Mutating a minibinder against a deazaflavin-dependent oxidoreductase

The surface the binder covers runs from an aromatic-rich helix near the target's N-terminus, across loops bearing lysines and arginines, to a patch of exposed backbone and tyrosines. It belongs to a nitroreductase family deazaflavin-dependent oxidoreductase from Actinomycetota, and the binder is a four-helix protein of 73 residues.

Target sequence: MPPDAPQANSPFWWIWERATTVHSAAYKLSNGRVGGKAYGVPVVLVDSVGRKSGKRRTHPLLCDEQGENIVIVASKGGVDKHPAWYHNLKASPETKINWRGENRRVRARETEGAERQRLWDRMAEVYPTYNQYQSRTERQIPVIVLEPAA

Starting binder: MTEDEMYELVDAVFEDYMSPEMNLMYKALKKKHGGRVPMTEEQLERFLELAEGDDEEDEDALYDFFEFFFGNN

All structures and binding outcomes here are computed predictions, not measurements. Each round mutates the incumbent, the best binder so far, and is judged against it.

Round 1 makes D60→E in helix 4, and the design ranks worse. The longer acid keeps the salt bridge to target R57 and reaches target W13, but binder E56 loses its own bridge to that arginine. The two glutamates may be competing for it.

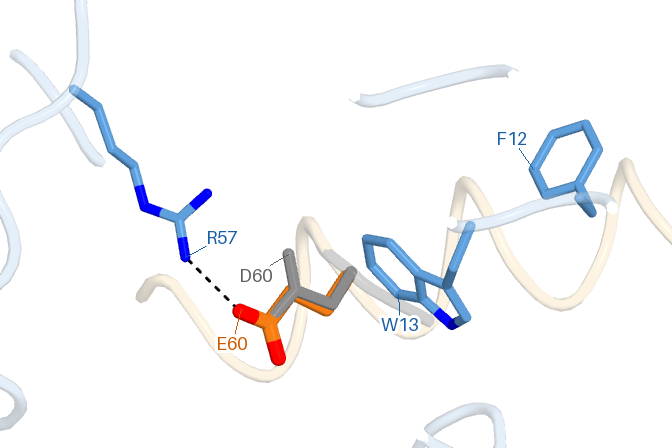
D60→E beside target W13 and R57, with the old side chain gray, the new one orange and target residues blue. Each close-up shows one of several predicted models, with close polar atoms joined by dashes; the text counts only contacts that most of the models share.

Round 2 pairs E56→D with Y63→F in helix 4, for a predicted loss. The aspartate retains its polar links to target S53, R57 and N88 but leaves G50, while the phenylalanine gives up the tyrosine's contact with target W16. Either mutation could be responsible.

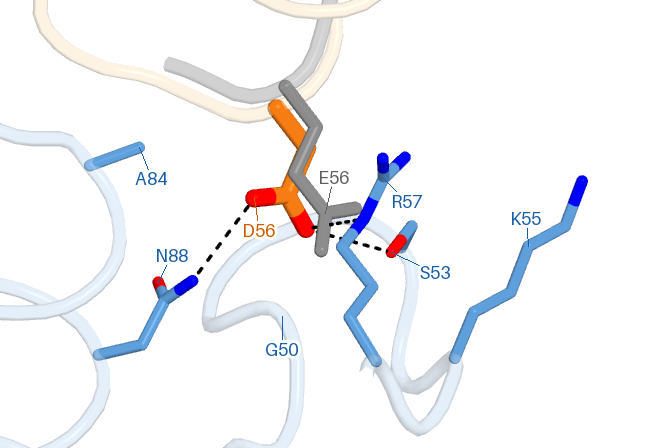
E56→D among target G50, S53, R57 and N88.

In round 3, E21→M in helix 2 brings a large predicted gain and is carried forward. Methionine forgoes a hydrogen bond to the backbone of target H23 but lies against A19, H23 and now V22. This largely nonpolar helix face probably suits it better than a carboxylate. The pose also shifts, bringing binder F14, P20 and M22 against target W16, A38 and A19, respectively.

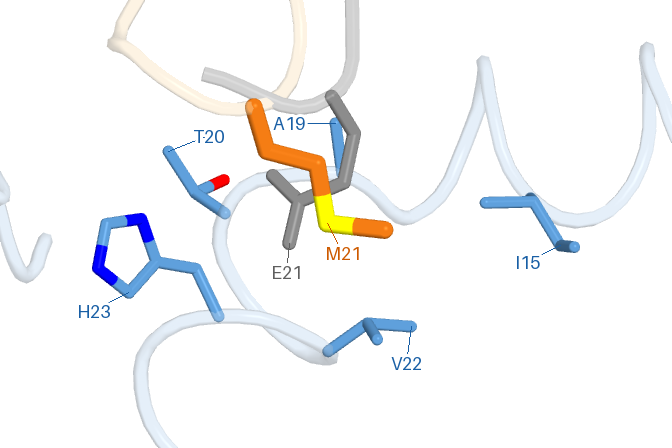
E21→M against target A19, V22 and H23.

Round 4 combines E56→D with F69→M, both in helix 4; the pair ranks better and joins the incumbent. Residue 56 keeps its bridge to target R57 and switches its hydrogen bond from target S53 to N88. Residue 69 makes no lasting target contact in either form, and the credit cannot be divided.

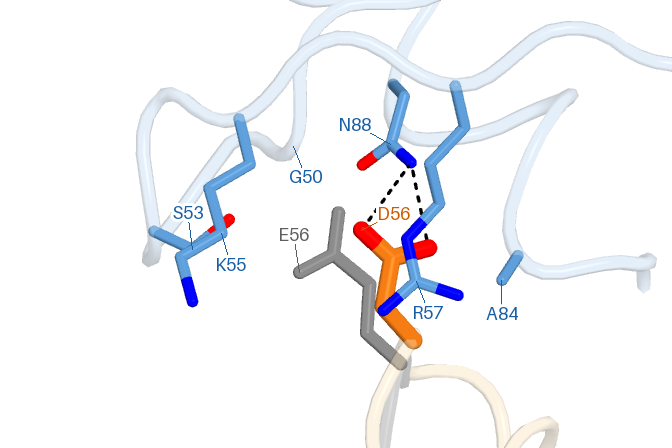
E56→D with target S53, R57 and N88.

Round 5 puts L9→H and Y17→R into helix 1 and ranks far worse. The leucine had rested on target V79, and the tyrosine on target K76 and P83, with a hydrogen bond to the A84 backbone. The variant cannot be placed reliably, so its contacts are unknown.

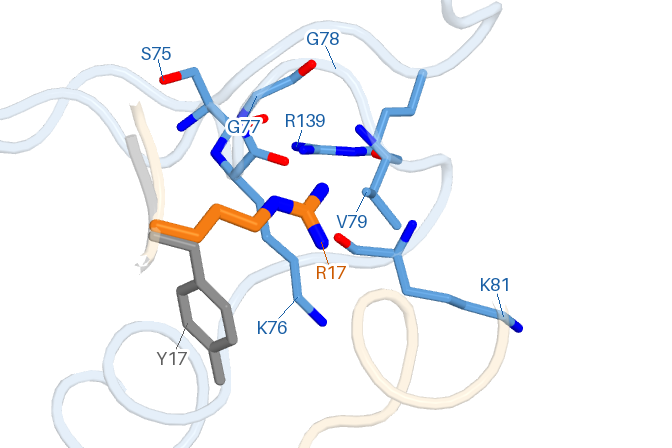
Y17→R, overlaid on the earlier design's pose, near target K76, G77 and V79.

Round 6 tries E8→R in helix 1, and the ranking hardly moves. Either side chain only grazes target R136, which probably explains why reversing the charge matters so little.

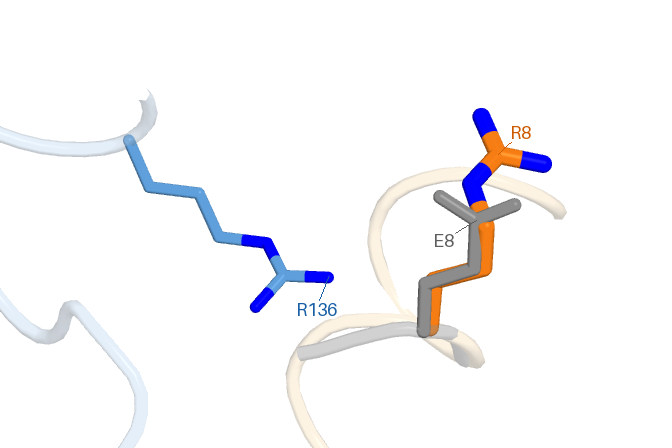
E8→R near target R136.

In round 7, E59→R and F66→M in helix 4 are predicted to destabilize the complex greatly. The arginine gains a hydrogen bond to target H59, but the methionine holds only target W16, where phenylalanine also met W13. Binder loop residues G53, D54 and D55 lose interactions with target K76, H87 and K52, so the cost may be spread widely.

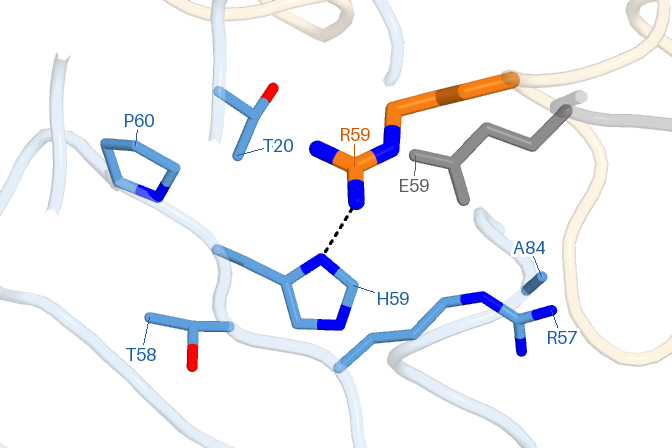
E59→R beside target R57, H59 and A84.

Round 8 introduces Y17→K and, in the loop after helix 1, S19→P, with a large predicted loss. The tyrosine ring goes, as does a serine that sat against target T20 and P60. No dependable pose emerges to show which matters more.

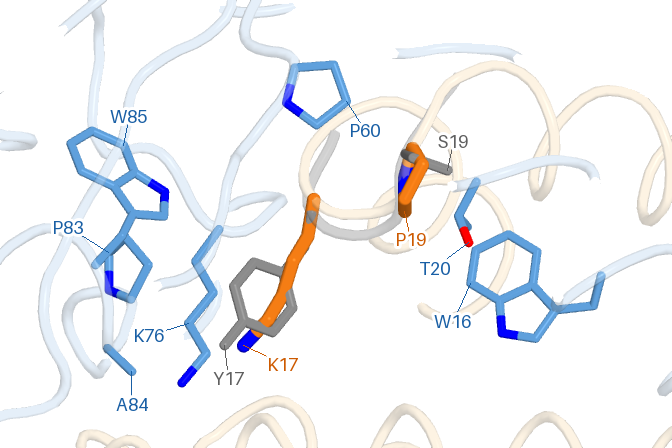
Y17→K and S19→P with target T20, P60, K76 and P83.

Round 9, L29→I in helix 2 with F66→E in helix 4, ranks far worse. Isoleucine keeps target F12 but lets go of P6 and W16. The glutamate also leaves target W16 and sits near target E17, so thinner hydrophobic cover and charge repulsion are both plausible causes.

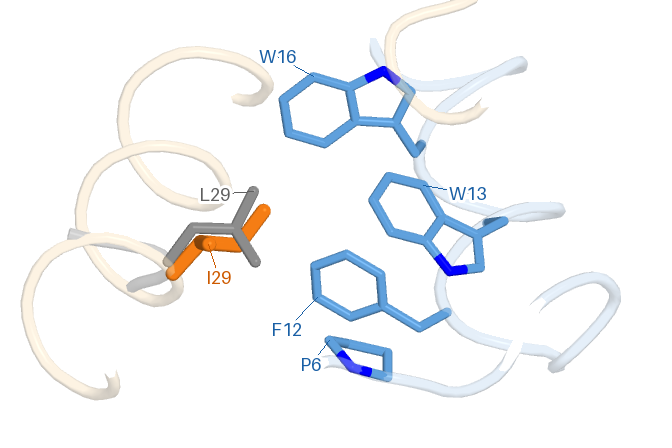
L29→I facing target P6, F12 and W16.

Round 10 makes F66→W alone, which is predicted to destabilize the complex. The larger ring still meets target W13 and W16, and binder H33 gains contact with target D4. These contacts do not explain the result.

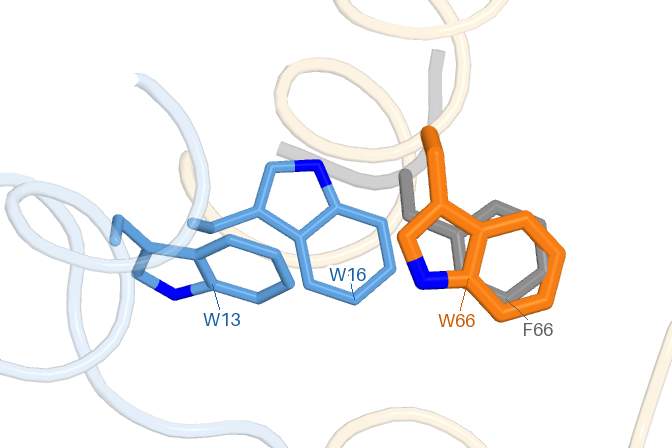
F66→W against target W13 and W16.

In round 11, E52→L in helix 3 gives a large predicted loss. Leucine removes a like-charge approach to target D80 and moves from target V79 to K81. Relieving repulsion would be expected to help, so the cause is unclear.

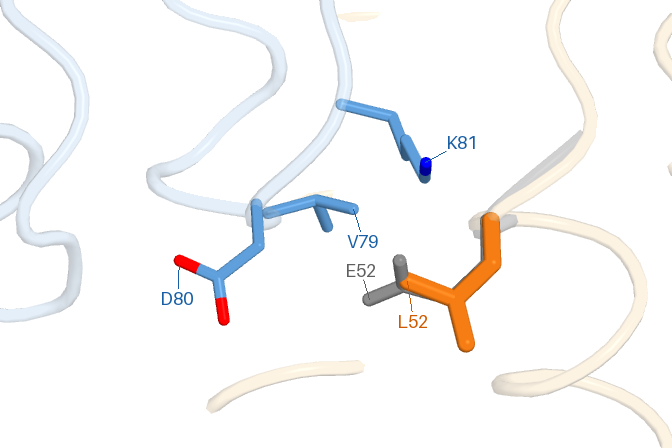
E52→L near target V79, D80 and K81.

Round 12 tests Y17→N by itself, and it ranks far worse. Asparagine still touches target K76 but loses P83 and the hydrogen bond to the A84 backbone, presumably because it is too short to reach them.

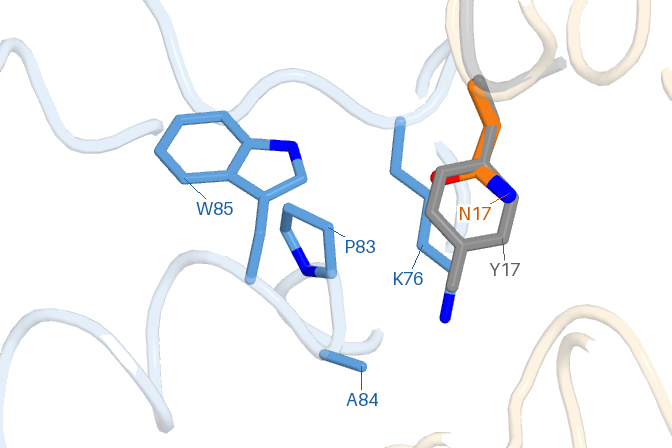
Y17→N with target K76, P83 and A84.

Round 13 couples L9→Y in helix 1 with M25→F in helix 2, and the predicted loss is large. Residue 9 leaves target V79 for R136, while residue 25 keeps target I15 and W16 but loses F12. Binder L29 also parts from target F12, and binder Y17 loses its hydrogen bond, suggesting that the added bulk unsettles the fit.

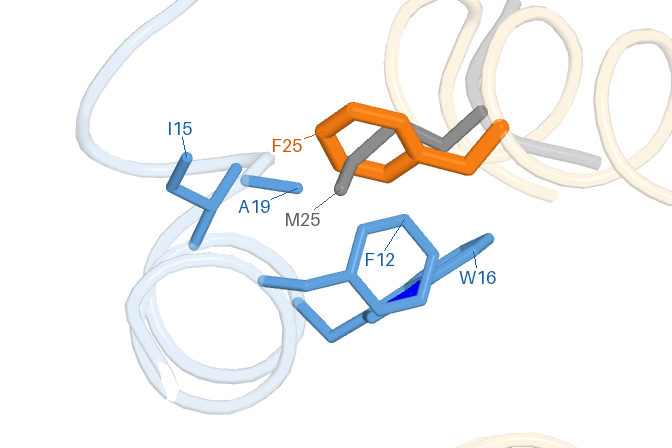
M25→F beside target F12, I15 and W16.

In round 14, D55→F in the loop before helix 4 is predicted to destabilize the complex severely. A salt bridge to target K52 gives way to a ring that merely brushes target R51 and A84, and the loop's backbone hydrogen bonds rearrange. This basic patch appears to prefer an acid.

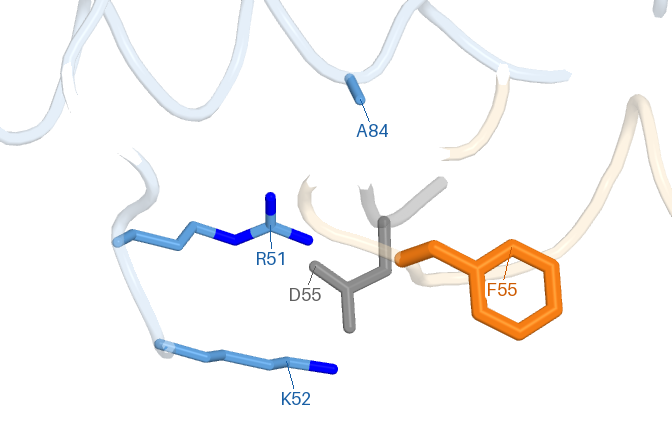
D55→F near target R51, K52 and A84.

With Y17→E, round 15 ranks far worse. Like asparagine, glutamate retains only target K76. Its extra length evidently cannot replace a ring that lies on target P83 while presenting a hydroxyl to the neighboring backbone.

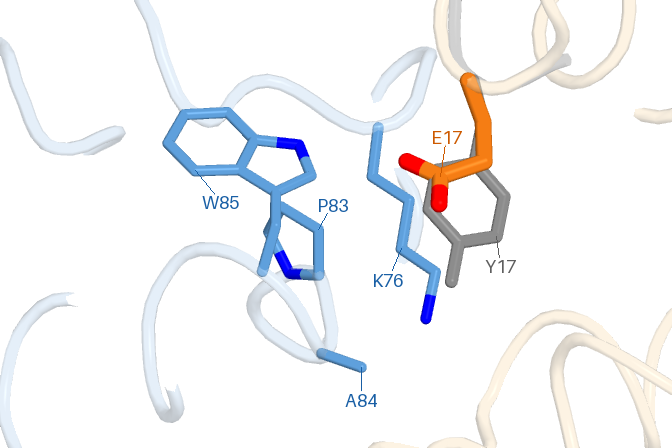
Y17→E with target K76, P83 and A84.

Round 16 makes D16→N in helix 1, for a large predicted loss. The amide still hydrogen-bonds to target S75, but no longer to the backbone of K76 and G77, and binder E15 and Y17 lose hydrogen bonds too. Backbone NH groups are donors, so the site probably needs both carboxylate oxygens as acceptors.

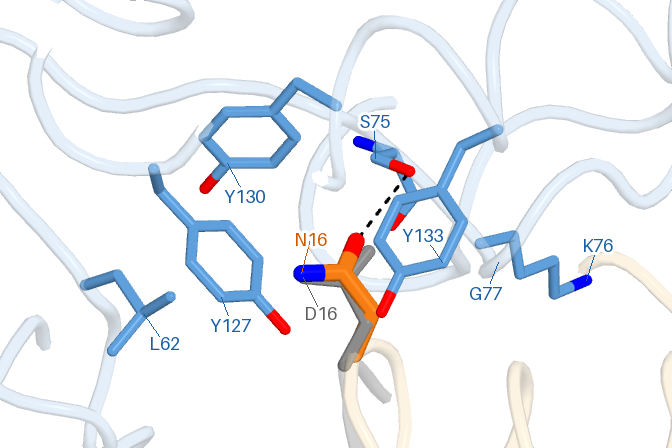
D16→N among target S75, K76, G77 and Y133.

Round 17 combines E8→P with Y63→F and leaves the ranking essentially unchanged. Residue 8 stays at the fringe, by target R136. Residue 63 keeps its backbone hydrogen bond to target W16 but loses the hydroxyl's bond to T20, perhaps offset by a new bridge from binder E59 to target R57.

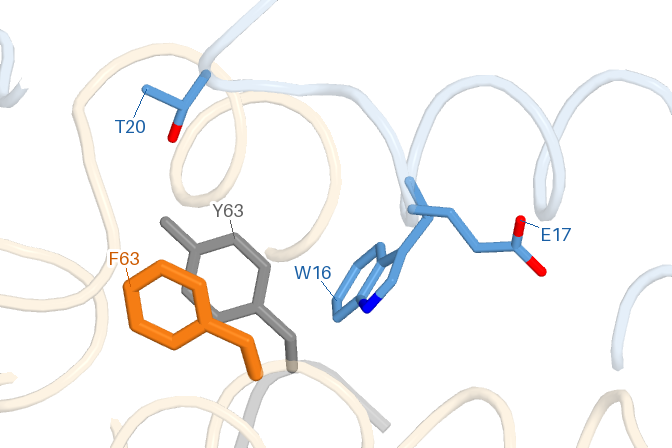
Y63→F beside target W16, E17 and T20.

In round 18, Y63→T is predicted to stabilize the complex, and the variant becomes the incumbent. Threonine only skims target W16, the hydrogen bonds to target W16 and T20 disappear, and binder L29 slips off that tryptophan. A smaller side chain might ease crowding, but the contacts themselves do not account for the gain.

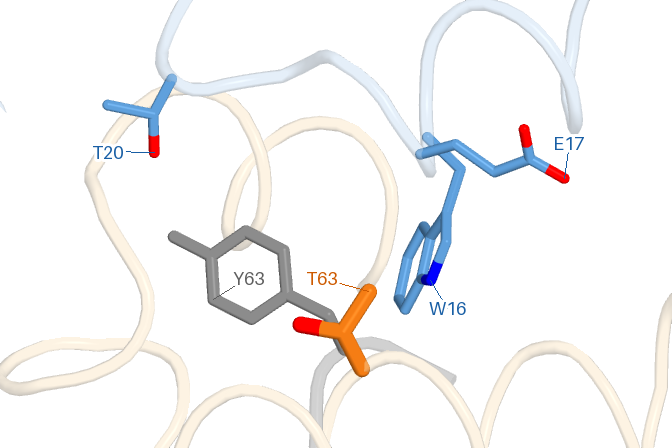
Y63→T beside target W16, E17 and T20.

Round 19 tries D16→V, which ranks far worse. Valine sits against target S75, K76 and Y133 without any of the aspartate's hydrogen bonds, and binder D55 loses its bridge to target K52. As with asparagine, occupying the site seems insufficient without the carboxylate.

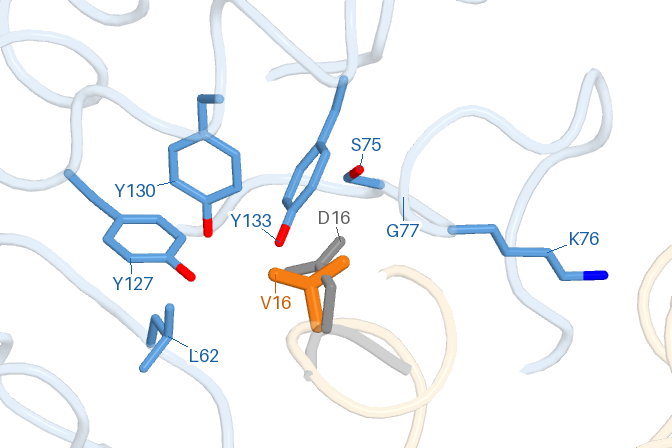
D16→V among target S75, K76, G77 and Y133.

The best design is therefore the one from round 18, carrying E21→M, E56→D, Y63→T and F69→M. It ranks far better than the start, and its interface is predicted with confidence.

Final binder: MTEDEMYELVDAVFEDYMSPMMNLMYKALKKKHGGRVPMTEEQLERFLELAEGDDDEDEDALTDFFEFMFGNN

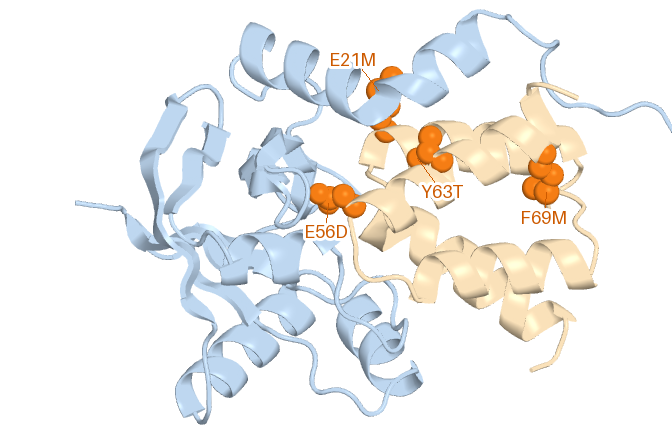
The final complex, with the target pale blue, the binder pale orange and side chains that differ from the start as orange spheres.

The predictions favor a binder with precise polar anchors in helix 1: aspartate at 16 for the target's S75–G77 loop, and tyrosine at 17 to span target K76, P83 and A84. Every variant that replaces either ranks far worse. Binder E15 and N23 hydrogen-bond to target tyrosines, though neither is tested by mutation.

Along the target's N-terminal helix, the predictions favor nonpolar side chains, most clearly methionine at binder position 21. Phenylalanine is preferred to tryptophan at 66, and binder M25 and L29 look worth keeping, although that evidence comes from paired mutations. Opposite target R51, K52 and R57, the favored design presents aspartates at 54, 55, 56 and 60, with single mutations supporting 55 and 60.

Elsewhere on the binder, threonine ranks above tyrosine at 63, and position 8 is tolerant. The changes to avoid, on these predictions, are swapping the acids at 16, 52 or 55 for hydrophobic residues, removing the ring at 17, and setting a carboxylate against the nonpolar face of the target's helix.